Interviewer: The target is an inositol-phosphate phosphatase from Rotaria sp. Silwood2, possibly just one domain of it: MFFFVLIDLGLSQVAGEYGSNREPEVLTAKCHNLRVIIEKVHSVRAIGSAAMNLCMVAEGSCDAYFEYGIHIWDYAAGDLIAREAGAYTCDPSGGPLNLLHRCILCTATKQLAGQISPLLTHVNFPDD

The starting binder is a nanobody, numbered sequentially like the target: EVQLVESGGGLVQAGGSLRLSCVASGIDVSLNSLAWYRQPPGNERDWVATIGPHSISYADSVKGRFTVSRDNAKNTLYLQMNSLEPEDTATYYCWDFLNDIWGQGTLVTVSS

In silico complex, binder last:
Amino acid sequence: MFFFVLIDLGLSQVAGEYGSNREPEVLTAKCHNLRVIIEKVHSVRAIGSAAMNLCMVAEGSCDAYFEYGIHIWDYAAGDLIAREAGAYTCDPSGGPLNLLHRCILCTATKQLAGQISPLLTHVNFPDD
Amino acid sequence: EVQLVESGGGLVQAGGSLRLSCVASGIDVSLNSLAWYRQPPGNERDWVATIGPHSISYADSVKGRFTVSRDNAKNTLYLQMNSLEPEDTATYYCWDFLNDIWGQGTLVTVSS
Repeated sequence: MFFFVLIDLGLSQVAGEYGSNREPEVLTAKCHNLRVIIEKVHSVRAIGSAAMNLCMVAEGSCDAYFEYGIHIWDYAAGDLIAREAGAYTCDPSGGPLNLLHRCILCTATKQLAGQISPLLTHVNFPDD
Repeated sequence: EVQLVESGGGLVQAGGSLRLSCVASGIDVSLNSLAWYRQPPGNERDWVATIGPHSISYADSVKGRFTVSRDNAKNTLYLQMNSLEPEDTATYYCWDFLNDIWGQGTLVTVSS
């Protein structure tokens, strides 16, 4: 039991952003991801800024943040700040972060990323 | 305890194909994200592909040539490699994202 949840998702606060993209496939994936995360975590927040969400994880105010459809100028500095503070950042599908792919998963610990990533439906965007 | 055992590596000519296997124990491949990485001689490990319950993603360098899949009944991950090039020469590793566990690796050598 405990080995499947090294970090209790039920106690986790997760930041998720929805942006303005209304294309049906993107919107469907975002709604699905919100539903699966809501069902498992303590709370979900939307602060409206990639940089602020990354800083919140970096300072320990939030346990995880993920977003699709952001641009490199929105999160490049935040990625560095989070990693310097000891947070983990990656592609939400579990590969290494590529800032040009316009998506991110940032978590307080690598284990939390390993728990969240399998729940998500990945959305692809043209590179920046 | 999680264990990952890769197999299927070998010598193959450029343009050829090879299928790698990663047999997992202690983790359910159908519920977790697992990845293939490779380490070319004298270089760092490079990400190849990740397969999760809801997604599959590939490094740009292998898209269209490599396919990852899994067999849930055998708890096994596969990497089908087609149109191999000498640059694909590397030790290929399976990685368990949740537990940060690596297999021992299997060597693939692509000759020109």

How does it sit?

Designer: Structures and binding outcomes here are all computed, not measured. CDR3 lies against a target helix: binder Trp95 and Asp100 meet Lys110, Phe97 covers Ala113, Gly114 and Ser117 along with nearby Tyr88 and Gly94, and Leu98 rests on Gly114 and Gln115. In CDR2, binder Pro53, His54 and Ser55 touch target Pro118, Leu119 and His122 respectively. Binder Trp47, Thr50 and Ser57 engage the target loop from Ser93 to Pro96.

Interviewer: How does p.Asn32Met alter the interaction?

Designer: The predicted interaction is greatly diminished. Asn32, in the binder's CDR1, only grazes target Pro118, yet with methionine no reliable binding arrangement emerges. So slight a contact doesn't explain the drop. The starting design remains the incumbent, our best so far.

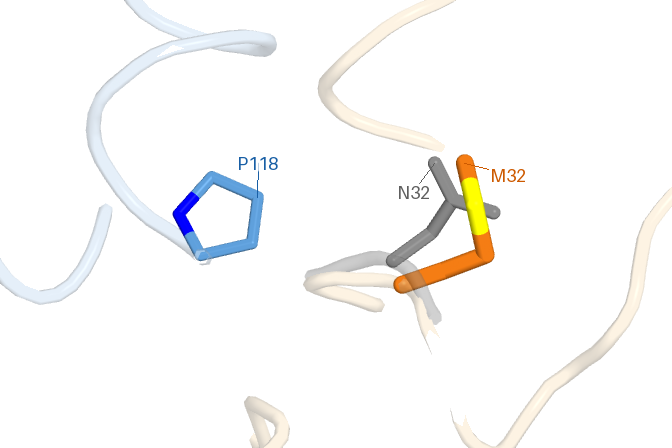
The p.Asn32Met replacement beside target Pro118, with the old side chain gray, the new one orange and target residues blue. The close-ups each come from a single predicted structure, whose polar contacts are dashed; the text goes by what most predictions agree on, which may be fewer bonds.

Interviewer: What do p.Ser55Gly and p.Phe97Met together do to binding?

Designer: They strengthen predicted binding, and this becomes the incumbent. Binder position 55 gives up its contact with target His122. Met97 keeps target Gly94, Ala113, Gly114 and Ser117 but lets go of Tyr88. A flexible chain may settle against those small residues more easily than a rigid ring, though either replacement could be responsible.

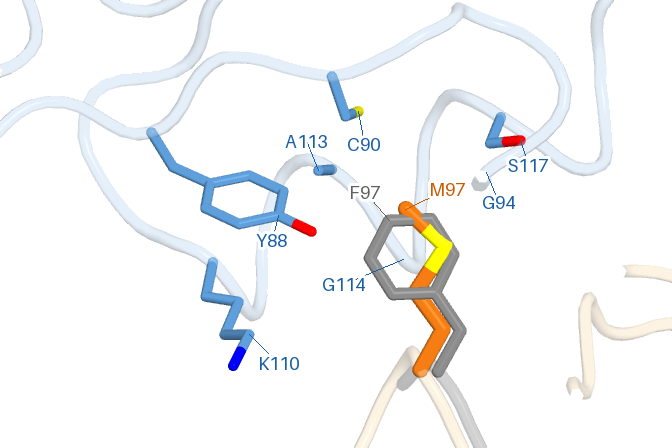
The p.Phe97Met replacement among target Tyr88, Gly94, Ala113, Gly114 and Ser117.

Interviewer: With p.Ser33Arg, is binding tightened or loosened?

Designer: Loosened sharply, by the look of the prediction. In the incumbent, Ser33 of the binder's CDR1 hydrogen-bonds to target Ser117. With arginine the binder has no convincing placement, probably because a long, charged chain doesn't fit where a small hydroxyl does.

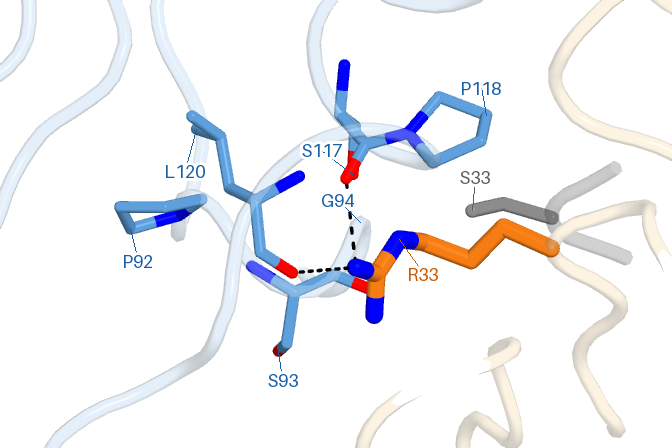
The p.Ser33Arg replacement near target Ser93, Gly94, Ser117 and Pro118.

Interviewer: Does p.Leu98Phe cost us anything?

Designer: Yes, a great deal of predicted binding. Binder Leu98 lies against target Gly114 and Gln115, and phenylalanine leaves the docking uncertain. Glycine has no side chain, so the helix backbone is close here and may leave little room for a ring.

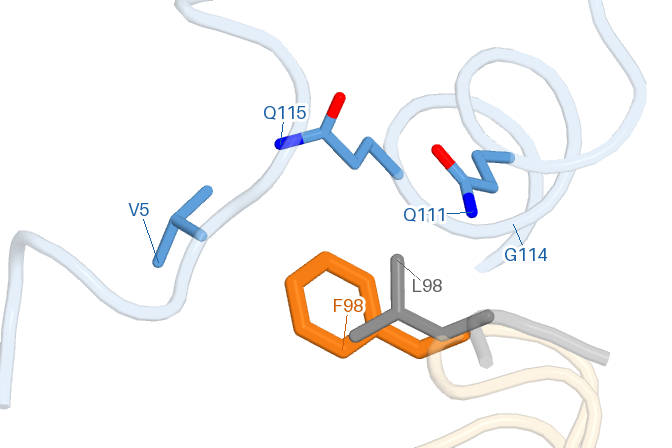
The p.Leu98Phe replacement near target Gln111, Gly114 and Gln115.

Interviewer: How do p.His54Val and p.Gly55Glu alter the interaction?

Designer: It is much diminished in the prediction, with no dependable pose. The incumbent's His54 hydrogen-bonds to the backbone of target Pro118 and rests against Leu119 and Leu120, while its Gly55 has no regular partner. Valine's side chain cannot make that bond, and glutamate adds bulk and charge. Either could hurt.

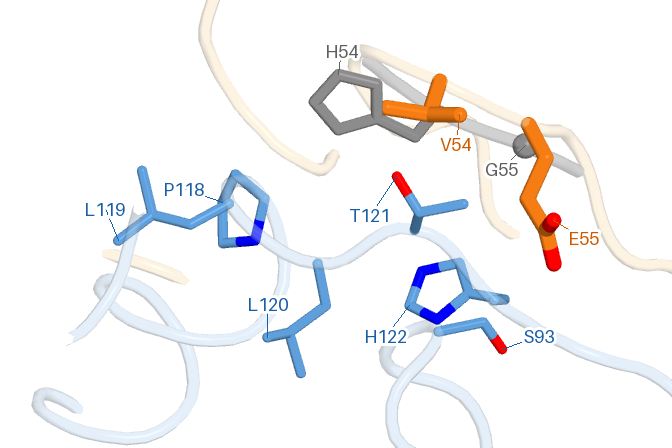
The p.His54Val and p.Gly55Glu replacements beside target Ser93 and Pro118 through His122.

Interviewer: What do p.Ser57Asn and p.Asp100Asn do to binding?

Designer: They weaken predicted binding severely. Binder Ser57 hydrogen-bonds to target Ser93, and binder Asp100 forms a salt bridge with target Lys110. The variant has no settled position. Neutral asparagine cannot keep the charge pairing, but the longer side chain at 57 may matter too.

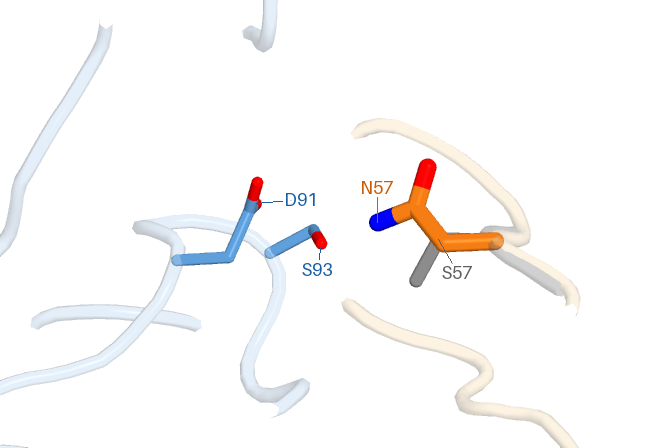
The p.Ser57Asn replacement near target Asp91 and Ser93, with the variant laid onto the earlier design's pose.

Interviewer: With p.Asn32Trp and p.Gly55Asn, is binding tightened or loosened?

Designer: Much loosened, as modelled, and the pose becomes unreliable. Binder Asn32 merely brushes target Pro118 and Gly55 holds nothing consistently, so lost contacts don't explain it. Both residues grow, which might disturb their loops.

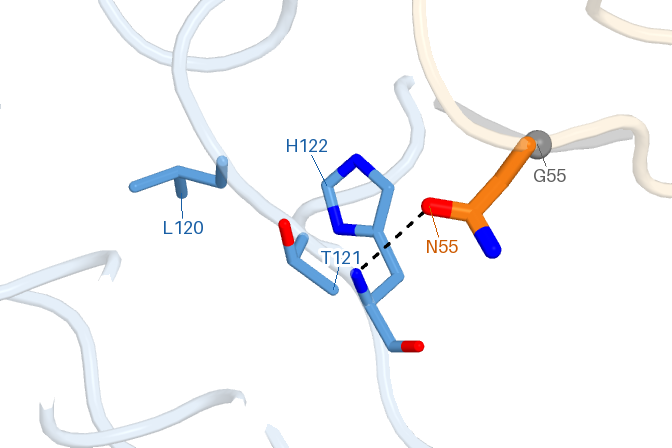
The p.Gly55Asn replacement near target Leu120, Thr121 and His122.

Interviewer: Does p.Thr50Tyr cost us anything?

Designer: Yes, the predicted loss is large. Thr50, in the binder's CDR2, sits against target Gly94, and with tyrosine no credible complex appears. I infer that this close approach to a glycine-rich loop suits a compact side chain.

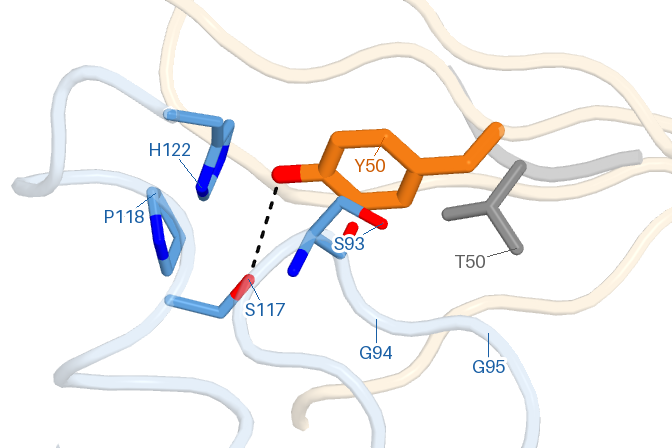
The p.Thr50Tyr replacement near target Ser93, Gly94, Gly95 and Pro118.

Interviewer: How do p.Ser33Asp and p.Pro53Tyr alter the interaction?

Designer: The computed interaction is greatly diminished, with no clear docking. Binder Ser33 bonds to target Ser117, and binder Pro53 leans on target Pro118. Aspartate may put a charge somewhere cramped, while tyrosine swaps a small, loop-stiffening ring for a bulky one. This round can't separate the two.

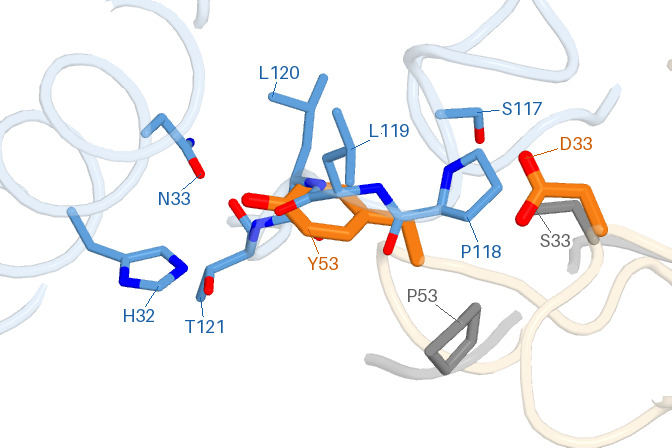
The p.Ser33Asp and p.Pro53Tyr replacements near target Ser117, Pro118 and Leu119, with the variant laid onto the earlier design's pose.

Interviewer: What do p.Ser33Asn and p.Asp100Tyr do to binding?

Designer: They weaken predicted binding, though a pose survives. Binder Asn33 keeps the hydrogen bond to target Ser117, adds one to the Ser93 backbone and touches Pro118. Binder Tyr100 contacts and hydrogen-bonds to target Lys110, but the salt bridge is gone, and binder Trp95 loses that lysine too. The weaker hold on it may outweigh the new contacts.

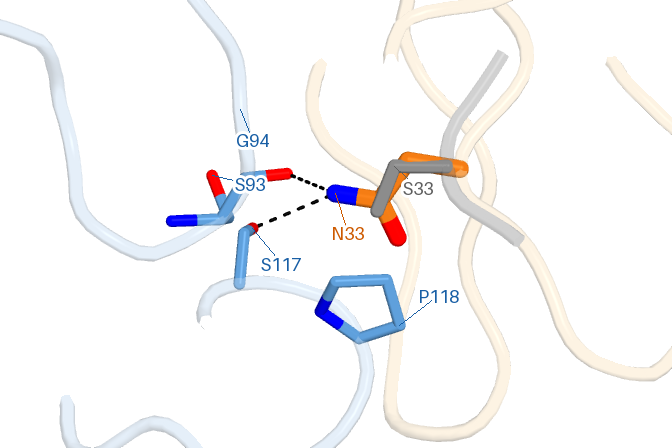
The p.Ser33Asn replacement among target Ser93, Gly94, Ser117 and Pro118.

Interviewer: With p.Ser57Asn and p.Leu98Tyr, is binding tightened or loosened?

Designer: Loosened a lot, going by the prediction. The incumbent's Ser57 bonds to target Ser93 and its Leu98 lies on target Gly114 and Gln115, whereas the variant cannot be placed with confidence. A ring at 98 is again suspect, but it doesn't come alone.

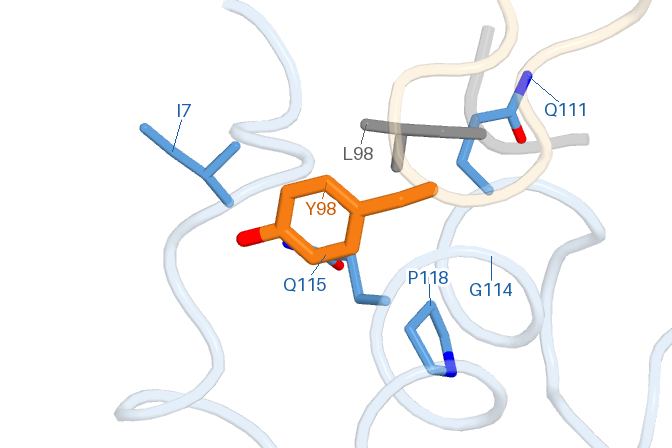
The p.Leu98Tyr replacement near target Gln111, Gly114, Gln115 and Pro118.

Interviewer: Does p.Gly55Leu cost us anything?

Designer: Yes, predicted binding falls steeply and the pose is in doubt. Binder Gly55 has no lasting target contact to lose. Since the starting serine allows docking, while leucine and the variants carrying glutamate or asparagine don't, CDR2 may need something small here.

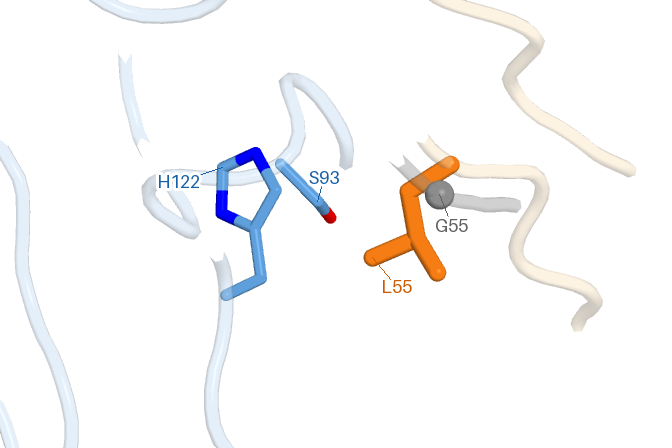
The p.Gly55Leu replacement near target Ser93 and His122.

Interviewer: How does p.Leu98Tyr on its own alter the interaction?

Designer: The predicted interaction is heavily diminished. Leucine's contact with target Gly114 and Gln115 gives way to no trustworthy arrangement, even with binder Ser57 intact. Tyrosine and phenylalanine each do this alone, suggesting that the ring's bulk is the trouble.

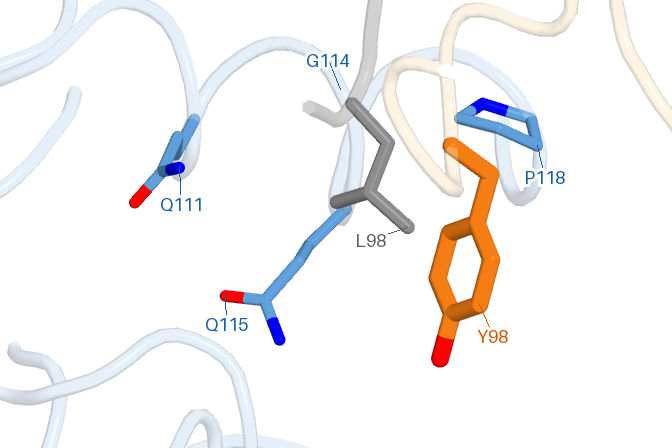
The p.Leu98Tyr replacement beside target Gln111, Gly114, Gln115 and Pro118.

Interviewer: What do p.Ser33Thr and p.Leu98Ala do to binding?

Designer: They strengthen predicted binding, giving a new incumbent. Binder Thr33 retains the hydrogen bond to target Ser117 while adding a methyl group. Binder Ala98 touches only target Gly114, dropping Gln115, and binder His54 loses target Leu119. Alanine may let the helix sit more comfortably, or threonine may steady the bond; neither is tested alone.

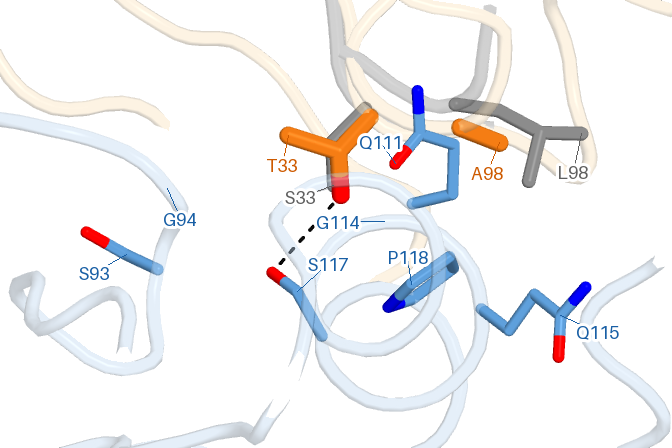
The p.Ser33Thr and p.Leu98Ala replacements near target Gly94, Gly114, Gln115 and Ser117.

Interviewer: With p.Asn32Met on this incumbent, is binding tightened or loosened?

Designer: Tightened, by the look of the prediction, so it is carried forward. Like asparagine, Met32 only skims target Pro118. The changes are elsewhere: binder His54 gains target Thr121, binder Met97 trades target Ser117 for Tyr88, and binder Asp100 stops packing against target Lys110 while keeping the salt bridge. That suggests a subtle reseating. The same replacement is very damaging in the starting design, so its effect seems to depend on the surrounding sequence.

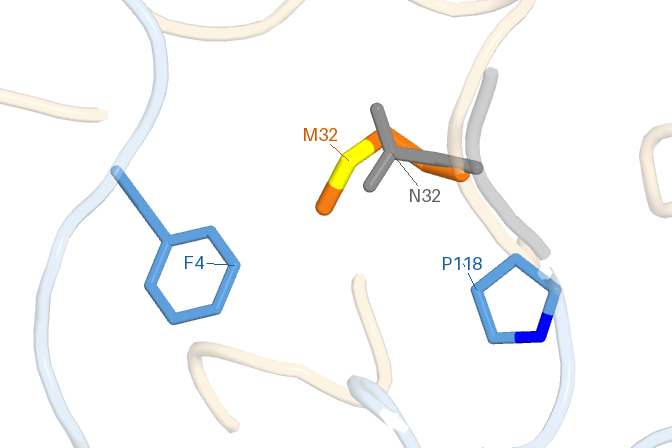
The p.Asn32Met replacement near target Phe4 and Pro118.

Interviewer: Do p.Thr33Arg and p.Asn99Arg cost us anything?

Designer: Yes, much of the predicted binding, along with any firm pose. Binder Thr33 bonds to target Ser117, while Asn99 in CDR3 hardly reaches target Gln111. Arginine at 33 is already harmful alone in an earlier design, so this says little about 99.

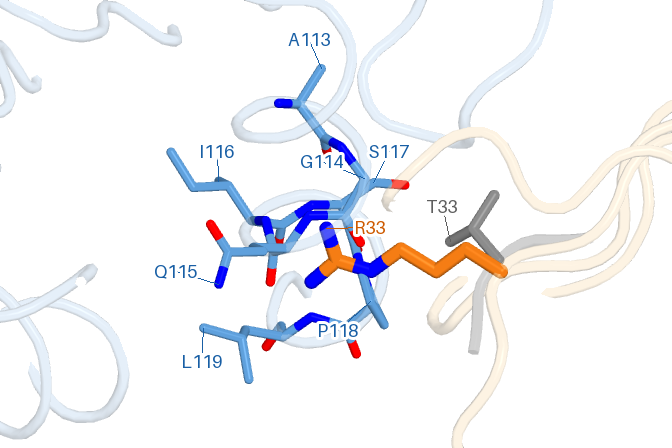
The p.Thr33Arg replacement beside target Ala113 through Leu119, with the variant laid onto the earlier design's pose.

Interviewer: How do p.Pro53Val and p.Ser57Pro alter the interaction?

Designer: It is sharply diminished in the prediction, and the placement is unclear. Binder Pro53 rests on target Pro118, and binder Ser57 by now only grazes target Ser93. Proline constrains the backbone, so removing one and introducing another could reshape CDR2.

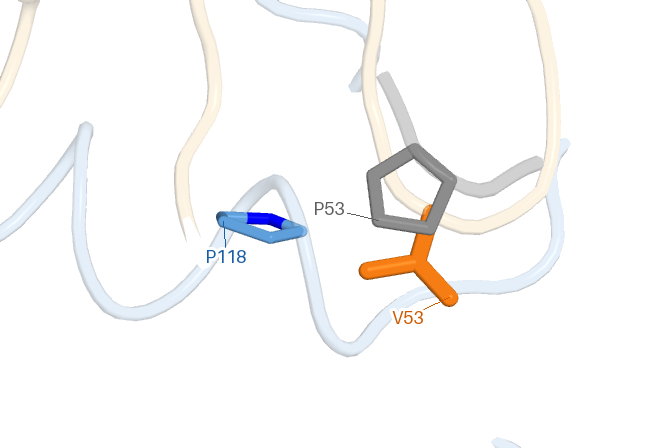
The p.Pro53Val replacement beside target Pro118.

Interviewer: What do p.Thr33Trp and p.Ser57Thr do to binding?

Designer: They greatly weaken predicted binding, leaving no convincing complex. Tryptophan removes the binder hydroxyl that bonds to target Ser117 and probably crowds the site. Threonine at 57, where contact with target Ser93 is faint, looks milder, but can't be cleared.

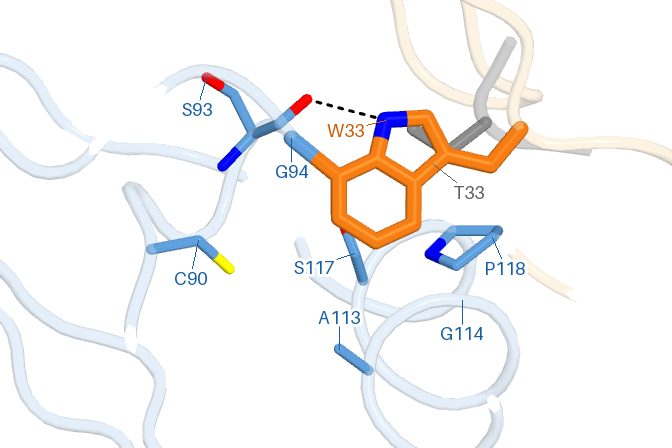
The p.Thr33Trp replacement among target Ser93, Gly94, Ser117 and Pro118.

Interviewer: With p.Gly26Ala, is binding tightened or loosened?

Designer: Seemingly neither; predicted binding is about the same, and the incumbent stays. Neither glycine nor alanine at this CDR1 position keeps steady contact with the target. Binder His54 loses target Thr121 at no evident cost.

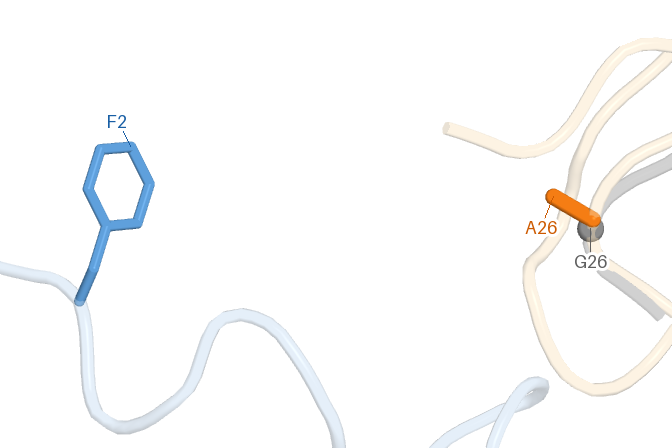
The p.Gly26Ala replacement, shown with target Phe2.

Interviewer: Which design comes out best overall?

Designer: The one carrying p.Asn32Met, p.Ser33Thr, p.Ser55Gly, p.Phe97Met and p.Leu98Ala: EVQLVESGGGLVQAGGSLRLSCVASGIDVSLMTLAWYRQPPGNERDWVATIGPHGISYADSVKGRFTVSRDNAKNTLYLQMNSLEPEDTATYYCWDMANDIWGQGTLVTVSS

Its predicted binding is far better than the starting design's, although confidence in the modelled interface is only moderate.

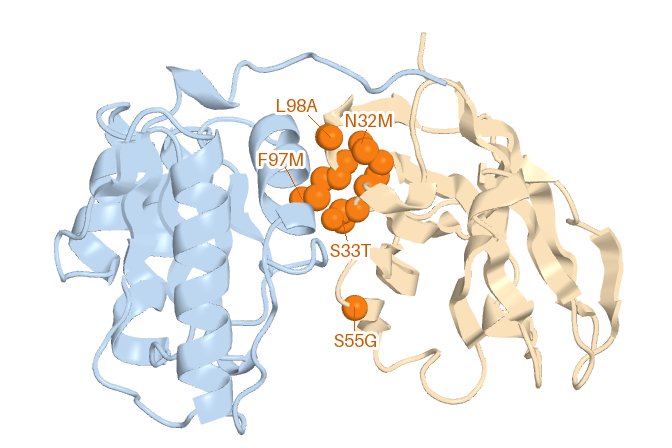
The whole final complex, with the target pale blue, the binder pale orange and side chains that differ from the start as orange spheres.

Interviewer: So what does this target want from a binder?

Designer: The predictions favor compact side chains against its glycine-rich loop and nearby helical stretch. That means a small hydrogen-bonding residue at binder 33 for target Ser117, threonine at binder 50 against target Gly94, and a nonaromatic residue such as alanine at binder 98 over target Gly114. Binder Met97 spans both surfaces, reaching target Tyr88, Gly94, Ala113 and Gly114.

Around that center, binder Trp47 covers target Gly95 and Pro96, binder Pro53 and His54 hold target Pro118 by packing and a backbone hydrogen bond, and binder Trp95 and Asp100 meet target Lys110. Keeping the negative charge at 100 looks favorable, though it is only replaced in paired changes, as are 53 and 54. Methionine at 32 helps only in the later background.

The predictions argue against arginine or similar bulk at binder 33, aromatic rings at 50 and 98, and anything much larger than serine at 55. They reward a comfortable fit more than extra contacts.